Client: What is the target, and which site are we looking at?

Consultant: It is an AlpA family phage regulatory protein from Gammaproteobacteria. The site spans two helices, nearby loops and the C-terminal tail.

Client: The binder is an antibody Fv, numbered sequentially along each chain.

Target: MLHCSGQCERLVREADRRAITGVTRTLWWKMEREGLAPKRVRLSIHCVAWRLSDLLWWIEQRKAA

Starting design: VH: QVQLVQSGAEVKKPGSSVKVSCKASGGTSRYSSYSWVRQAPGQGLEWMGWILLGSGTTNYAQKFQGRVIITADESSNTAYMELNSLKSEDTAVYYCAKNSVKSSYLGGRIRPYLEDIWGQGTMVTVSS VL: DIVLTQTPLSLPVSLGDQASISCRSSQSLEDLLGLINLHWYLQKPGQSPKLLIYKVSNRASGVPDRFSGSGSGTDFTLKISRVEAEDLGVYFCSQGLGFRSITFGAGTKLELK

Backbone model:
Amino acid sequence: MLHCSGQCERLVREADRRAITGVTRTLWWKMEREGLAPKRVRLSIHCVAWRLSDLLWWIEQRKAA
Amino acid sequence: QVQLVQSGAEVKKPGSSVKVSCKASGGTSRYSSYSWVRQAPGQGLEWMGWILLGSGTTNYAQKFQGRVIITADESSNTAYMELNSLKSEDTAVYYCAKNSVKSSYLGGRIRPYLEDIWGQGTMVTVSS
Amino acid sequence: DIVLTQTPLSLPVSLGDQASISCRSSQSLEDLLGLINLHWYLQKPGQSPKLLIYKVSNRASGVPDRFSGSGSGTDFTLKISRVEAEDLGVYFCSQGLGFRSITFGAGTKLELK
């Protein structure tokens, strides 16, 4: 997780990503491959995450309509 | 109300670069993106790329990958588009467009809607 | 990579006519969660484009209800129930928003006969 003060960017791992977006792991990763979801950030060779700000932006864009 | 004001017209030689600015004023949205779109004389619209304001994440059209750089300065509410290695076919009007999700209060409910605001355009002429 | 094909490229009308403009995509625009980012813009002579319809059928702020959008999959339509003089110009469909590449159709010029 990134350390910050005020309005902070956070890195979100898969369990929290699923809770935030409500999308299953399989469908989310398929959407990533198709360019329909925020790009992942690699924390290590075996660990990925997403920027919280990108997830929230993604959610907001889907709400309109 | 948001207005987008772009920098002035430019005349450039082939091989040079141009950097166009786009300053937003007025209201805000929680989340916004800026797109850059160009239009050659008498032609249609061609998307070049966008930037997400909060994260700085960019996406460039494949045609412009490697030649375009889109940036934003949140403190000044200004987006920039730099196009390198200019050719005569890059002569066009360059638009910035700000896309935001906004909310209105209607019938006792919060209703999200899409706001899409365009700048006035910047003519870039590339001639030898 | 997604190509949008608009028809017709020119649409001559008389004021008061109904008008219909088609936009067809090279592949389905519906994402895996059912969202369709297909939008319509009007560019009047000498002006910047202005959003008319977003996500197939939603009118942008200030757009009169004589404009309607419909469609699904690969086939989309913009309709104008009664053309007024201020409706003349070039109409573009577009696809994409967010993390997807954006593309535009070639445009349809709505003009007086």

Consultant: All structures and outcomes here are computed, not measured in an assay. Each mutant is compared with the baseline, the best design so far.

Client: What does heavy-chain S55Y in CDR-H2 do?

Consultant: Predicted affinity decreases. Neither the start nor this mutant has a reliable pose, so contacts cannot explain why.

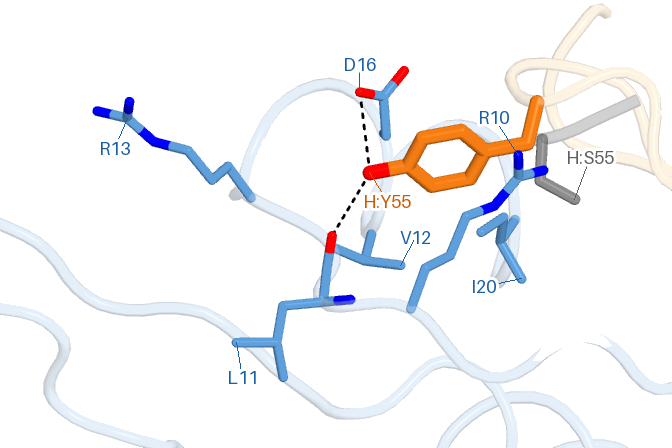
Heavy-chain S55Y near target R10, R13 and D16, with the old binder overlaid on the new pose (old side chain gray, new orange, target residues blue). Throughout, dashed lines are the polar contacts of just the one model drawn; some don't hold up in repeat predictions, and the text doesn't count them.

Client: And heavy-chain L52F in CDR-H2 with light-chain N58S in CDR-L2?

Consultant: The pair is predicted to bind worse. The placement stays uncertain, and neither replacement can be judged alone.

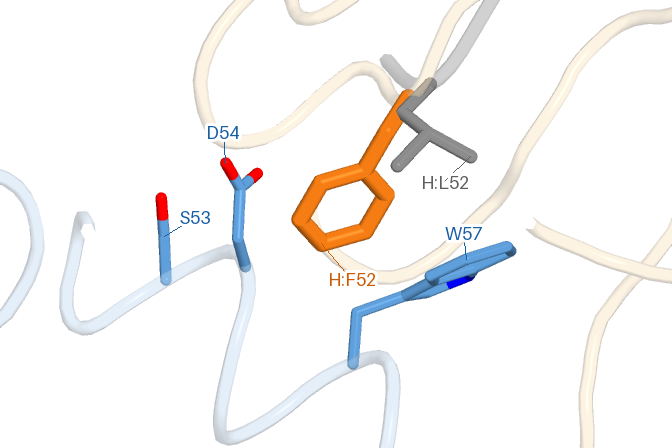
Heavy-chain L52F with target S53, D54 and W57.

Client: What about heavy-chain L52F/V101I with light-chain D31R/L35Y?

Consultant: This is expected to be a weaker binder. Changing CDR-H2, CDR-H3 and CDR-L1 together yields no dependable interface to interpret.

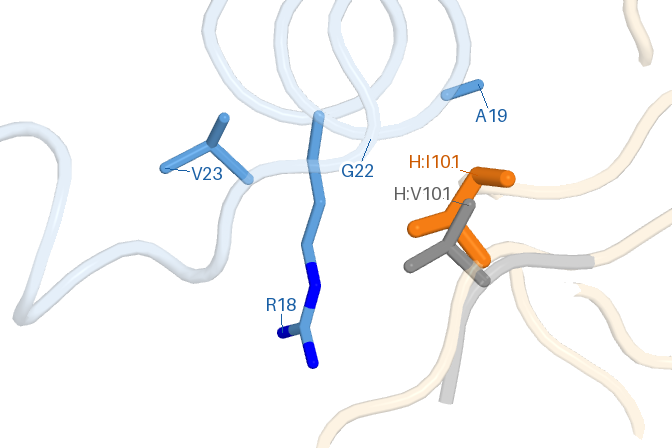
Heavy-chain V101I near target R18, A19 and V23, with the old binder overlaid.

Client: How does heavy-chain S55K fare?

Consultant: It is computed to be unfavorable. Like tyrosine, lysine here leaves the pose unresolved, so the start remains the baseline.

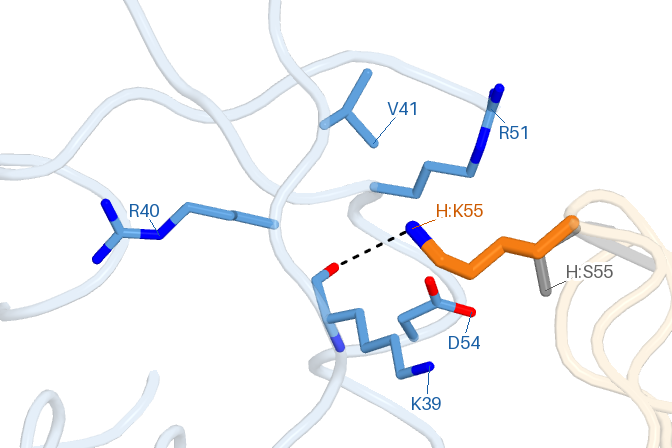
Heavy-chain S55K near target R40, R51 and D54, with the old binder overlaid.

Client: And heavy-chain P112Y in CDR-H3?

Consultant: Predicted affinity increases greatly, making this the baseline. A credible pose appears, with the tyrosine against target K63 in the tail. An aromatic ring suits lysine's long hydrocarbon stem, and removing proline may also let the loop change shape.

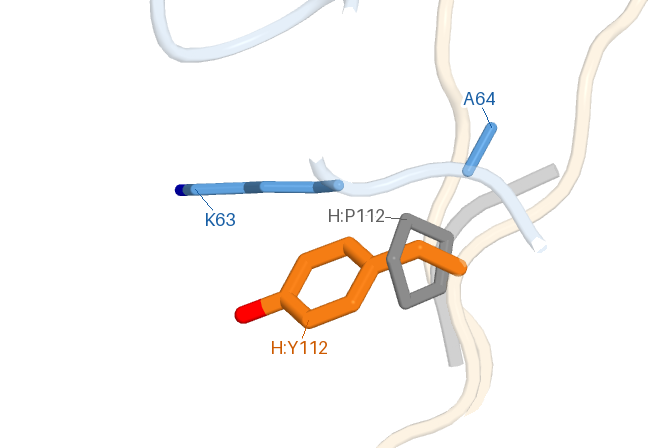
Heavy-chain P112Y with target K63 and A64.

Client: What happens with heavy-chain Y31R/Y112L?

Consultant: Predicted affinity is far lower, and the pose becomes unreliable. In the baseline, heavy-chain Y31 in CDR-H1 rests on target L56, W57 and E60. Adding charge at that largely hydrophobic patch could hurt, as could removing the ring beside target K63.

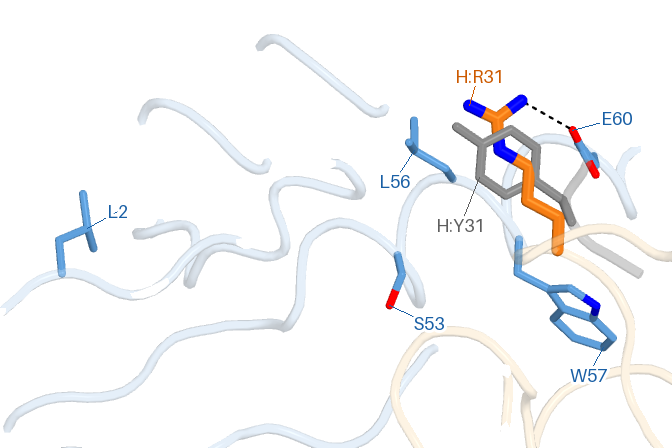
Heavy-chain Y31R with target L56, W57 and E60.

Client: And heavy-chain L52I with light-chain D31N?

Consultant: This mutant is predicted to bind much worse, with no settled pose. In the baseline, heavy-chain L52 meets target W57, while light-chain D31 touches target L36 and forms a salt bridge with R62. Neutral asparagine cannot keep that charge pairing, a plausible but unisolated cause.

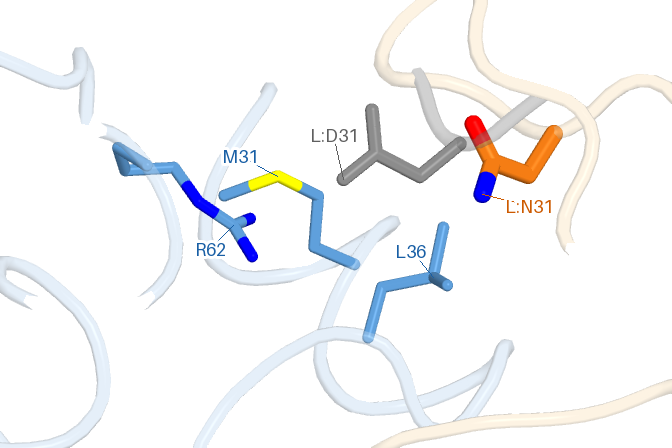
Light-chain D31N with target M31, L36 and R62.

Client: What about heavy-chain Y31I/L52I?

Consultant: It is expected to be a stronger binder and becomes the baseline. Heavy-chain I31 keeps target L56, W57 and E60, and heavy-chain I52 keeps W57. Heavy-chain S33, S55 and T57 gain contacts with target W57, R51 and D54, respectively. The compact isoleucines may let both loops sit closer. This also casts more suspicion on light-chain D31N in the previous mutant.

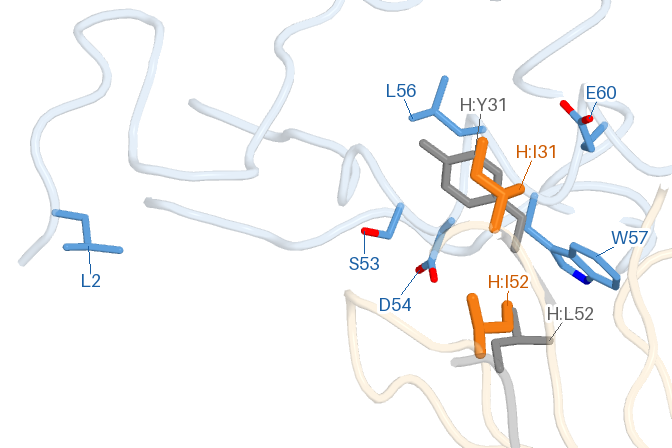
Heavy-chain Y31I/L52I with target D54, L56, W57 and E60.

Client: And heavy-chain S32A/N99R/Y113E/L114F, mostly in CDR-H3?

Consultant: Predicted affinity is higher, and all four carry forward. Heavy-chain R99 lies against target W57, which asparagine only grazes, and arginine's flat, charged tip suits an aromatic ring. The other three remain marginal contacts. Heavy-chain Y112 gains target A64, while light-chain N58 loses target A65. No single replacement can take the credit.

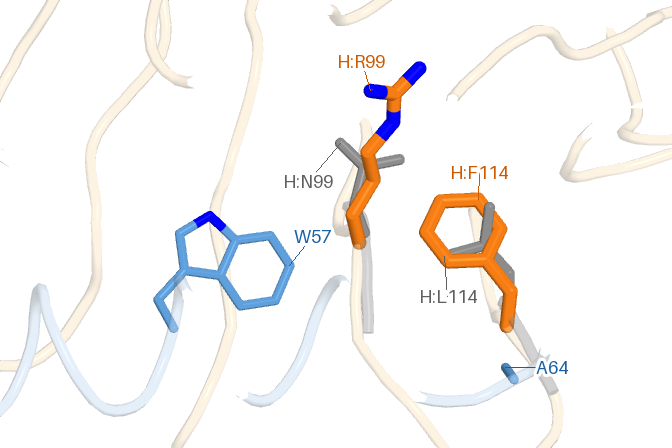
Heavy-chain N99R/L114F with target W57 and A64.

Client: What does reverting with heavy-chain A32S do?

Consultant: Predicted affinity is about the same, so the baseline keeps alanine. Both small residues only brush target W57, suggesting this position contributes little to the previous gain.

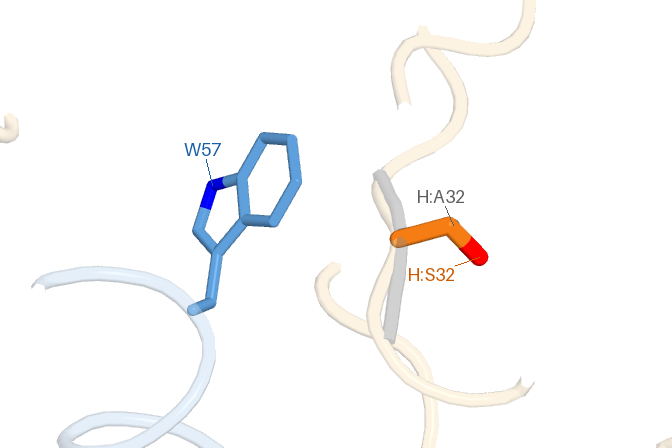
Heavy-chain A32S with target W57.

Client: How about heavy-chain S33F/E113R/F114H with light-chain G98S?

Consultant: The combination is computed to be highly unfavorable. Heavy-chain F33 still meets target W57, but heavy-chain R113 and light-chain Y54 lose target A64. Heavy-chain H114 hydrogen-bonds to the target K63 backbone, and light-chain S98 to target Q61. These new bonds apparently do not compensate; phenylalanine may also crowd a spot that fits serine.

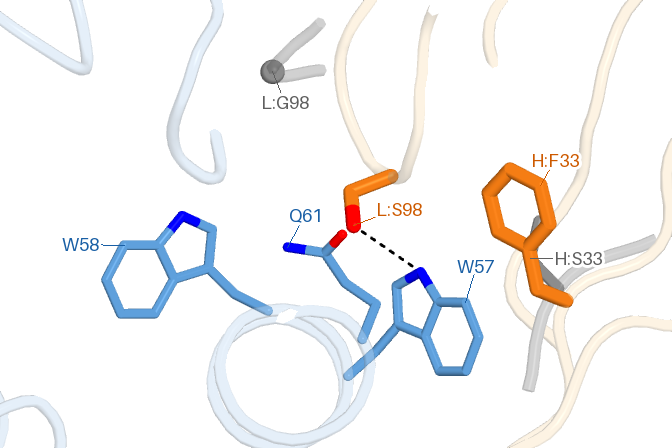
Light-chain G98S and heavy-chain S33F with target W57, W58 and Q61, with the old binder overlaid.

Client: And heavy-chain L53W/T57I in CDR-H2?

Consultant: Predicted affinity decreases sharply. Tryptophan, like leucine, only skims target S53. Isoleucine contacts target R51 but lacks the hydroxyl that lets threonine hydrogen-bond to target D54, which may account for the drop.

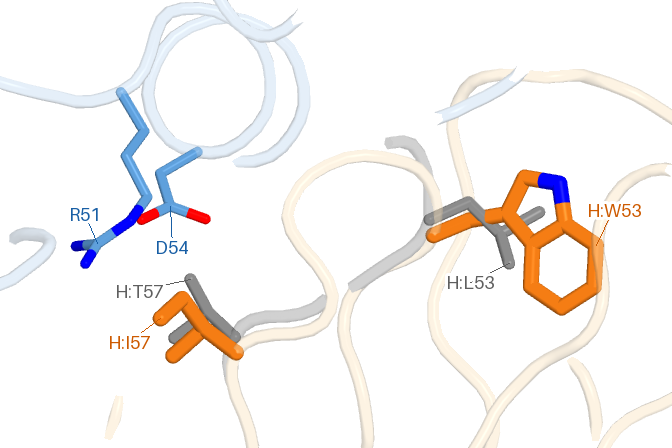
Heavy-chain L53W/T57I with target R51 and D54.

Client: What about heavy-chain S33N/Y112F with light-chain D31N/L33M?

Consultant: It is expected to be a much weaker binder. Light-chain N31 loses the salt bridge to target R62, and light-chain M33 keeps target M31 and R62 but loses leucine's contacts with L27 and W58. Heavy-chain N33 retains target W57, but heavy-chain F112 loses target A64. Light-chain F99 also loses its backbone bond to target G35. Despite some new contacts, the damage looks widespread.

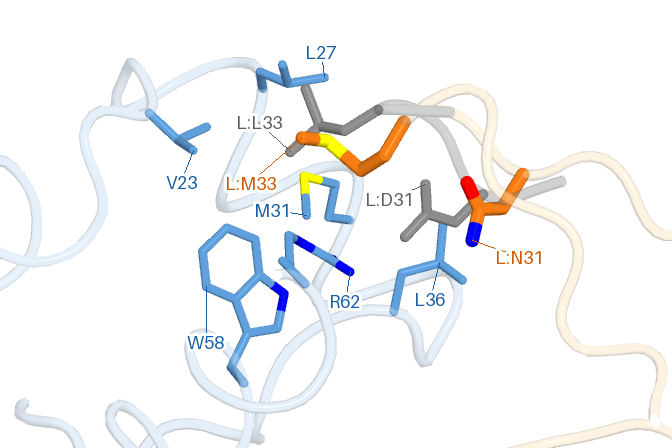
Light-chain D31N/L33M with target L27, M31, W58 and R62.

Client: And heavy-chain L53I with light-chain D31N/Y54Q/K55I?

Consultant: Predicted affinity is much lower, and no trustworthy pose remains. In the baseline, light-chain Y54 and K55 hold the target's tail, the lysine hydrogen-bonding to the backbone of target Q61 and K63. Isoleucine's side chain cannot do that, and the charge facing target R62 is removed too, so several causes are plausible.

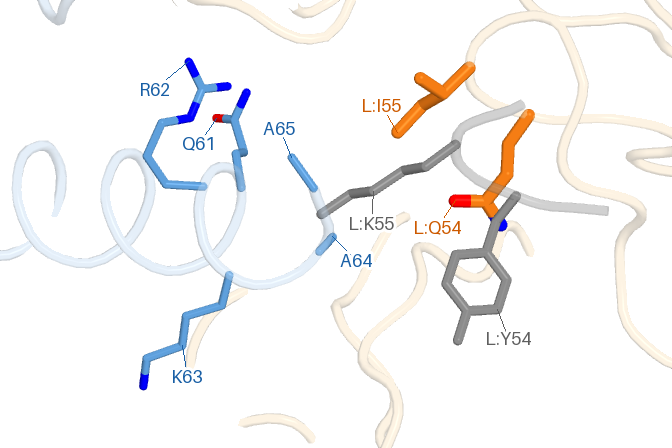
Light-chain Y54Q/K55I with target Q61, K63, A64 and A65.

Client: What does heavy-chain I52L do alone?

Consultant: The reversion is predicted to bind far worse. Leucine still touches target W57, but heavy-chain S55 loses target R51 while gaining a backbone bond to target S53. Heavy-chain T57 loses its bond to target D54, and heavy-chain R99 leaves target W57. Isoleucine's branching close to the backbone seems to position its neighbors.

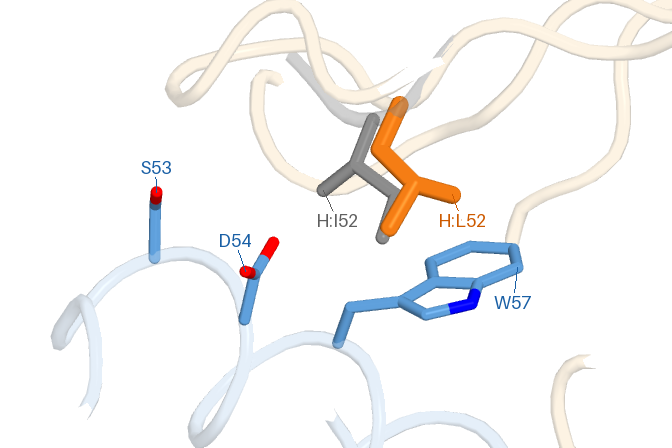
Heavy-chain I52L with target S53, D54 and W57.

Client: And heavy-chain S100K with light-chain L32N?

Consultant: Predicted affinity decreases steeply. Light-chain L32 in CDR-L1 nestles among target L27, K30, M31 and L36, whereas asparagine keeps only L27 and M31. A polar amide probably suits this greasy patch poorly. Heavy-chain K100 finds no lasting partner, and neighboring R99 loses target W57, so either replacement could contribute.

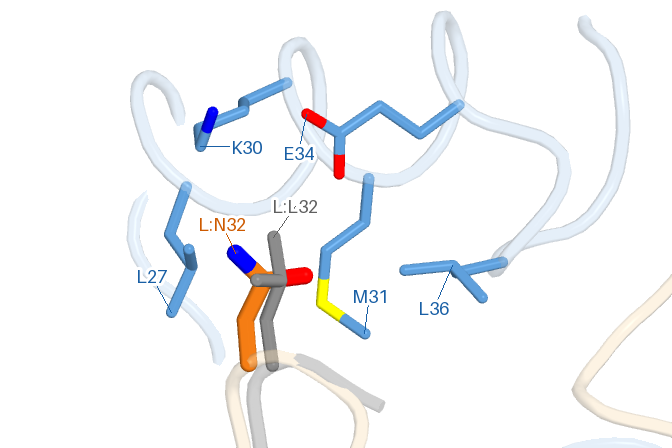
Light-chain L32N with target L27, K30, M31 and L36.

Client: What about light-chain Y54R in the framework?

Consultant: It is computed to be strongly unfavorable. Tyrosine covers target A64, whereas arginine shifts to target A65 and hydrogen-bonds to its backbone. Light-chain K55 also gains a bond, to the target R62 backbone. The ring's fit against alanine seems to matter more than these additions.

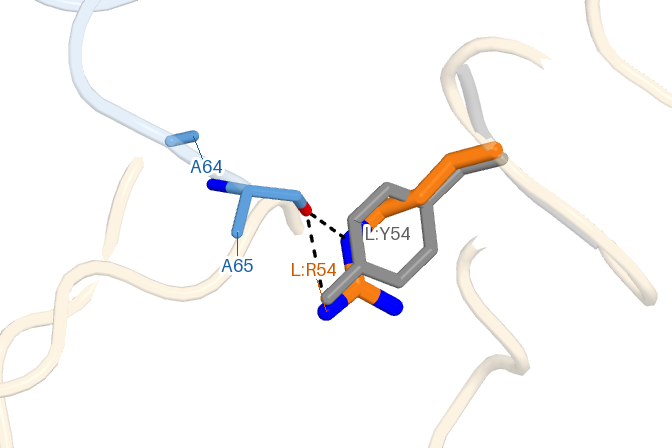
Light-chain Y54R with target A64 and A65.

Client: And heavy-chain S33N/T57S with light-chain L32I/F99L?

Consultant: This mutant is predicted to bind much worse. Light-chain F99 in CDR-L3 contacts target A37, P38, W57 and W58 and makes a backbone bond with G35; leucine merely grazes target G35 and L36. Light-chain I32 loses target L27 and L36. Heavy-chain N33 keeps target W57, and heavy-chain S57 keeps the bond to target D54, so the light-chain replacements are the likelier causes.

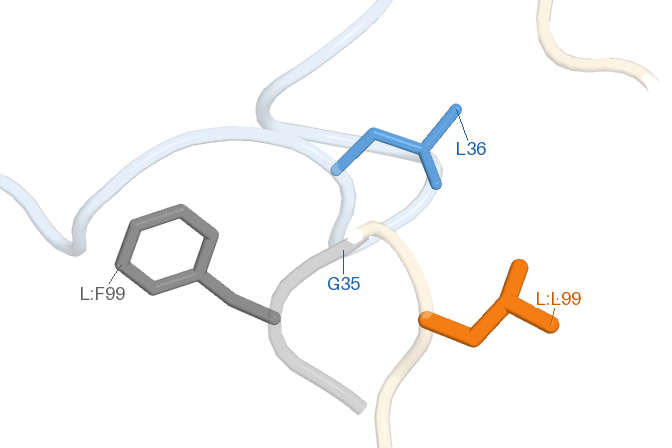
Light-chain F99L with target G35 and L36, with the old binder overlaid.

Client: Which design is best overall?

Consultant: The one with heavy-chain Y31I/S32A/L52I/N99R/P112Y/Y113E/L114F and the original light chain. Its predicted affinity is far higher than the start's, and its modelled interface is confident.

Final design: VH: QVQLVQSGAEVKKPGSSVKVSCKASGGTSRIASYSWVRQAPGQGLEWMGWIILGSGTTNYAQKFQGRVIITADESSNTAYMELNSLKSEDTAVYYCAKRSVKSSYLGGRIRYEFEDIWGQGTMVTVSS VL: DIVLTQTPLSLPVSLGDQASISCRSSQSLEDLLGLINLHWYLQKPGQSPKLLIYKVSNRASGVPDRFSGSGSGTDFTLKISRVEAEDLGVYFCSQGLGFRSITFGAGTKLELK

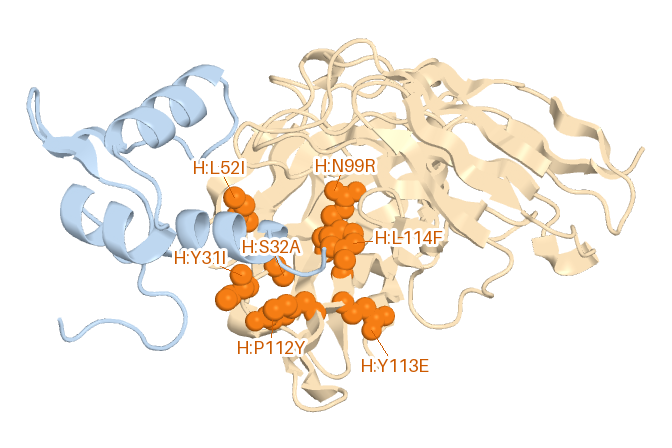
The final complex, with the target pale blue, the binder pale orange and side chains that differ from the start as orange spheres.

Client: So what does this target want from a binder?

Consultant: The predictions favor surrounding target W57 with heavy-chain I31, S33, I52 and R99 and light-chain F99, with a hydroxyl at heavy-chain 57 for target D54. They favor leucines at light-chain 32 and 33 on the hydrophobic patch around target L27 and M31, and an acid at light-chain 31 for target R62. The tail is best served by tyrosines at heavy-chain 112 and light-chain 54, with light-chain K55 bonding to its backbone.

Single replacements give the clearest evidence, arguing against proline at heavy-chain 112, leucine at heavy-chain 52 and arginine at light-chain 54. More tentatively, the predictions disfavor neutralizing light-chain D31, making light-chain L32 polar, shrinking light-chain F99, or trading close packing for extra hydrogen bonds.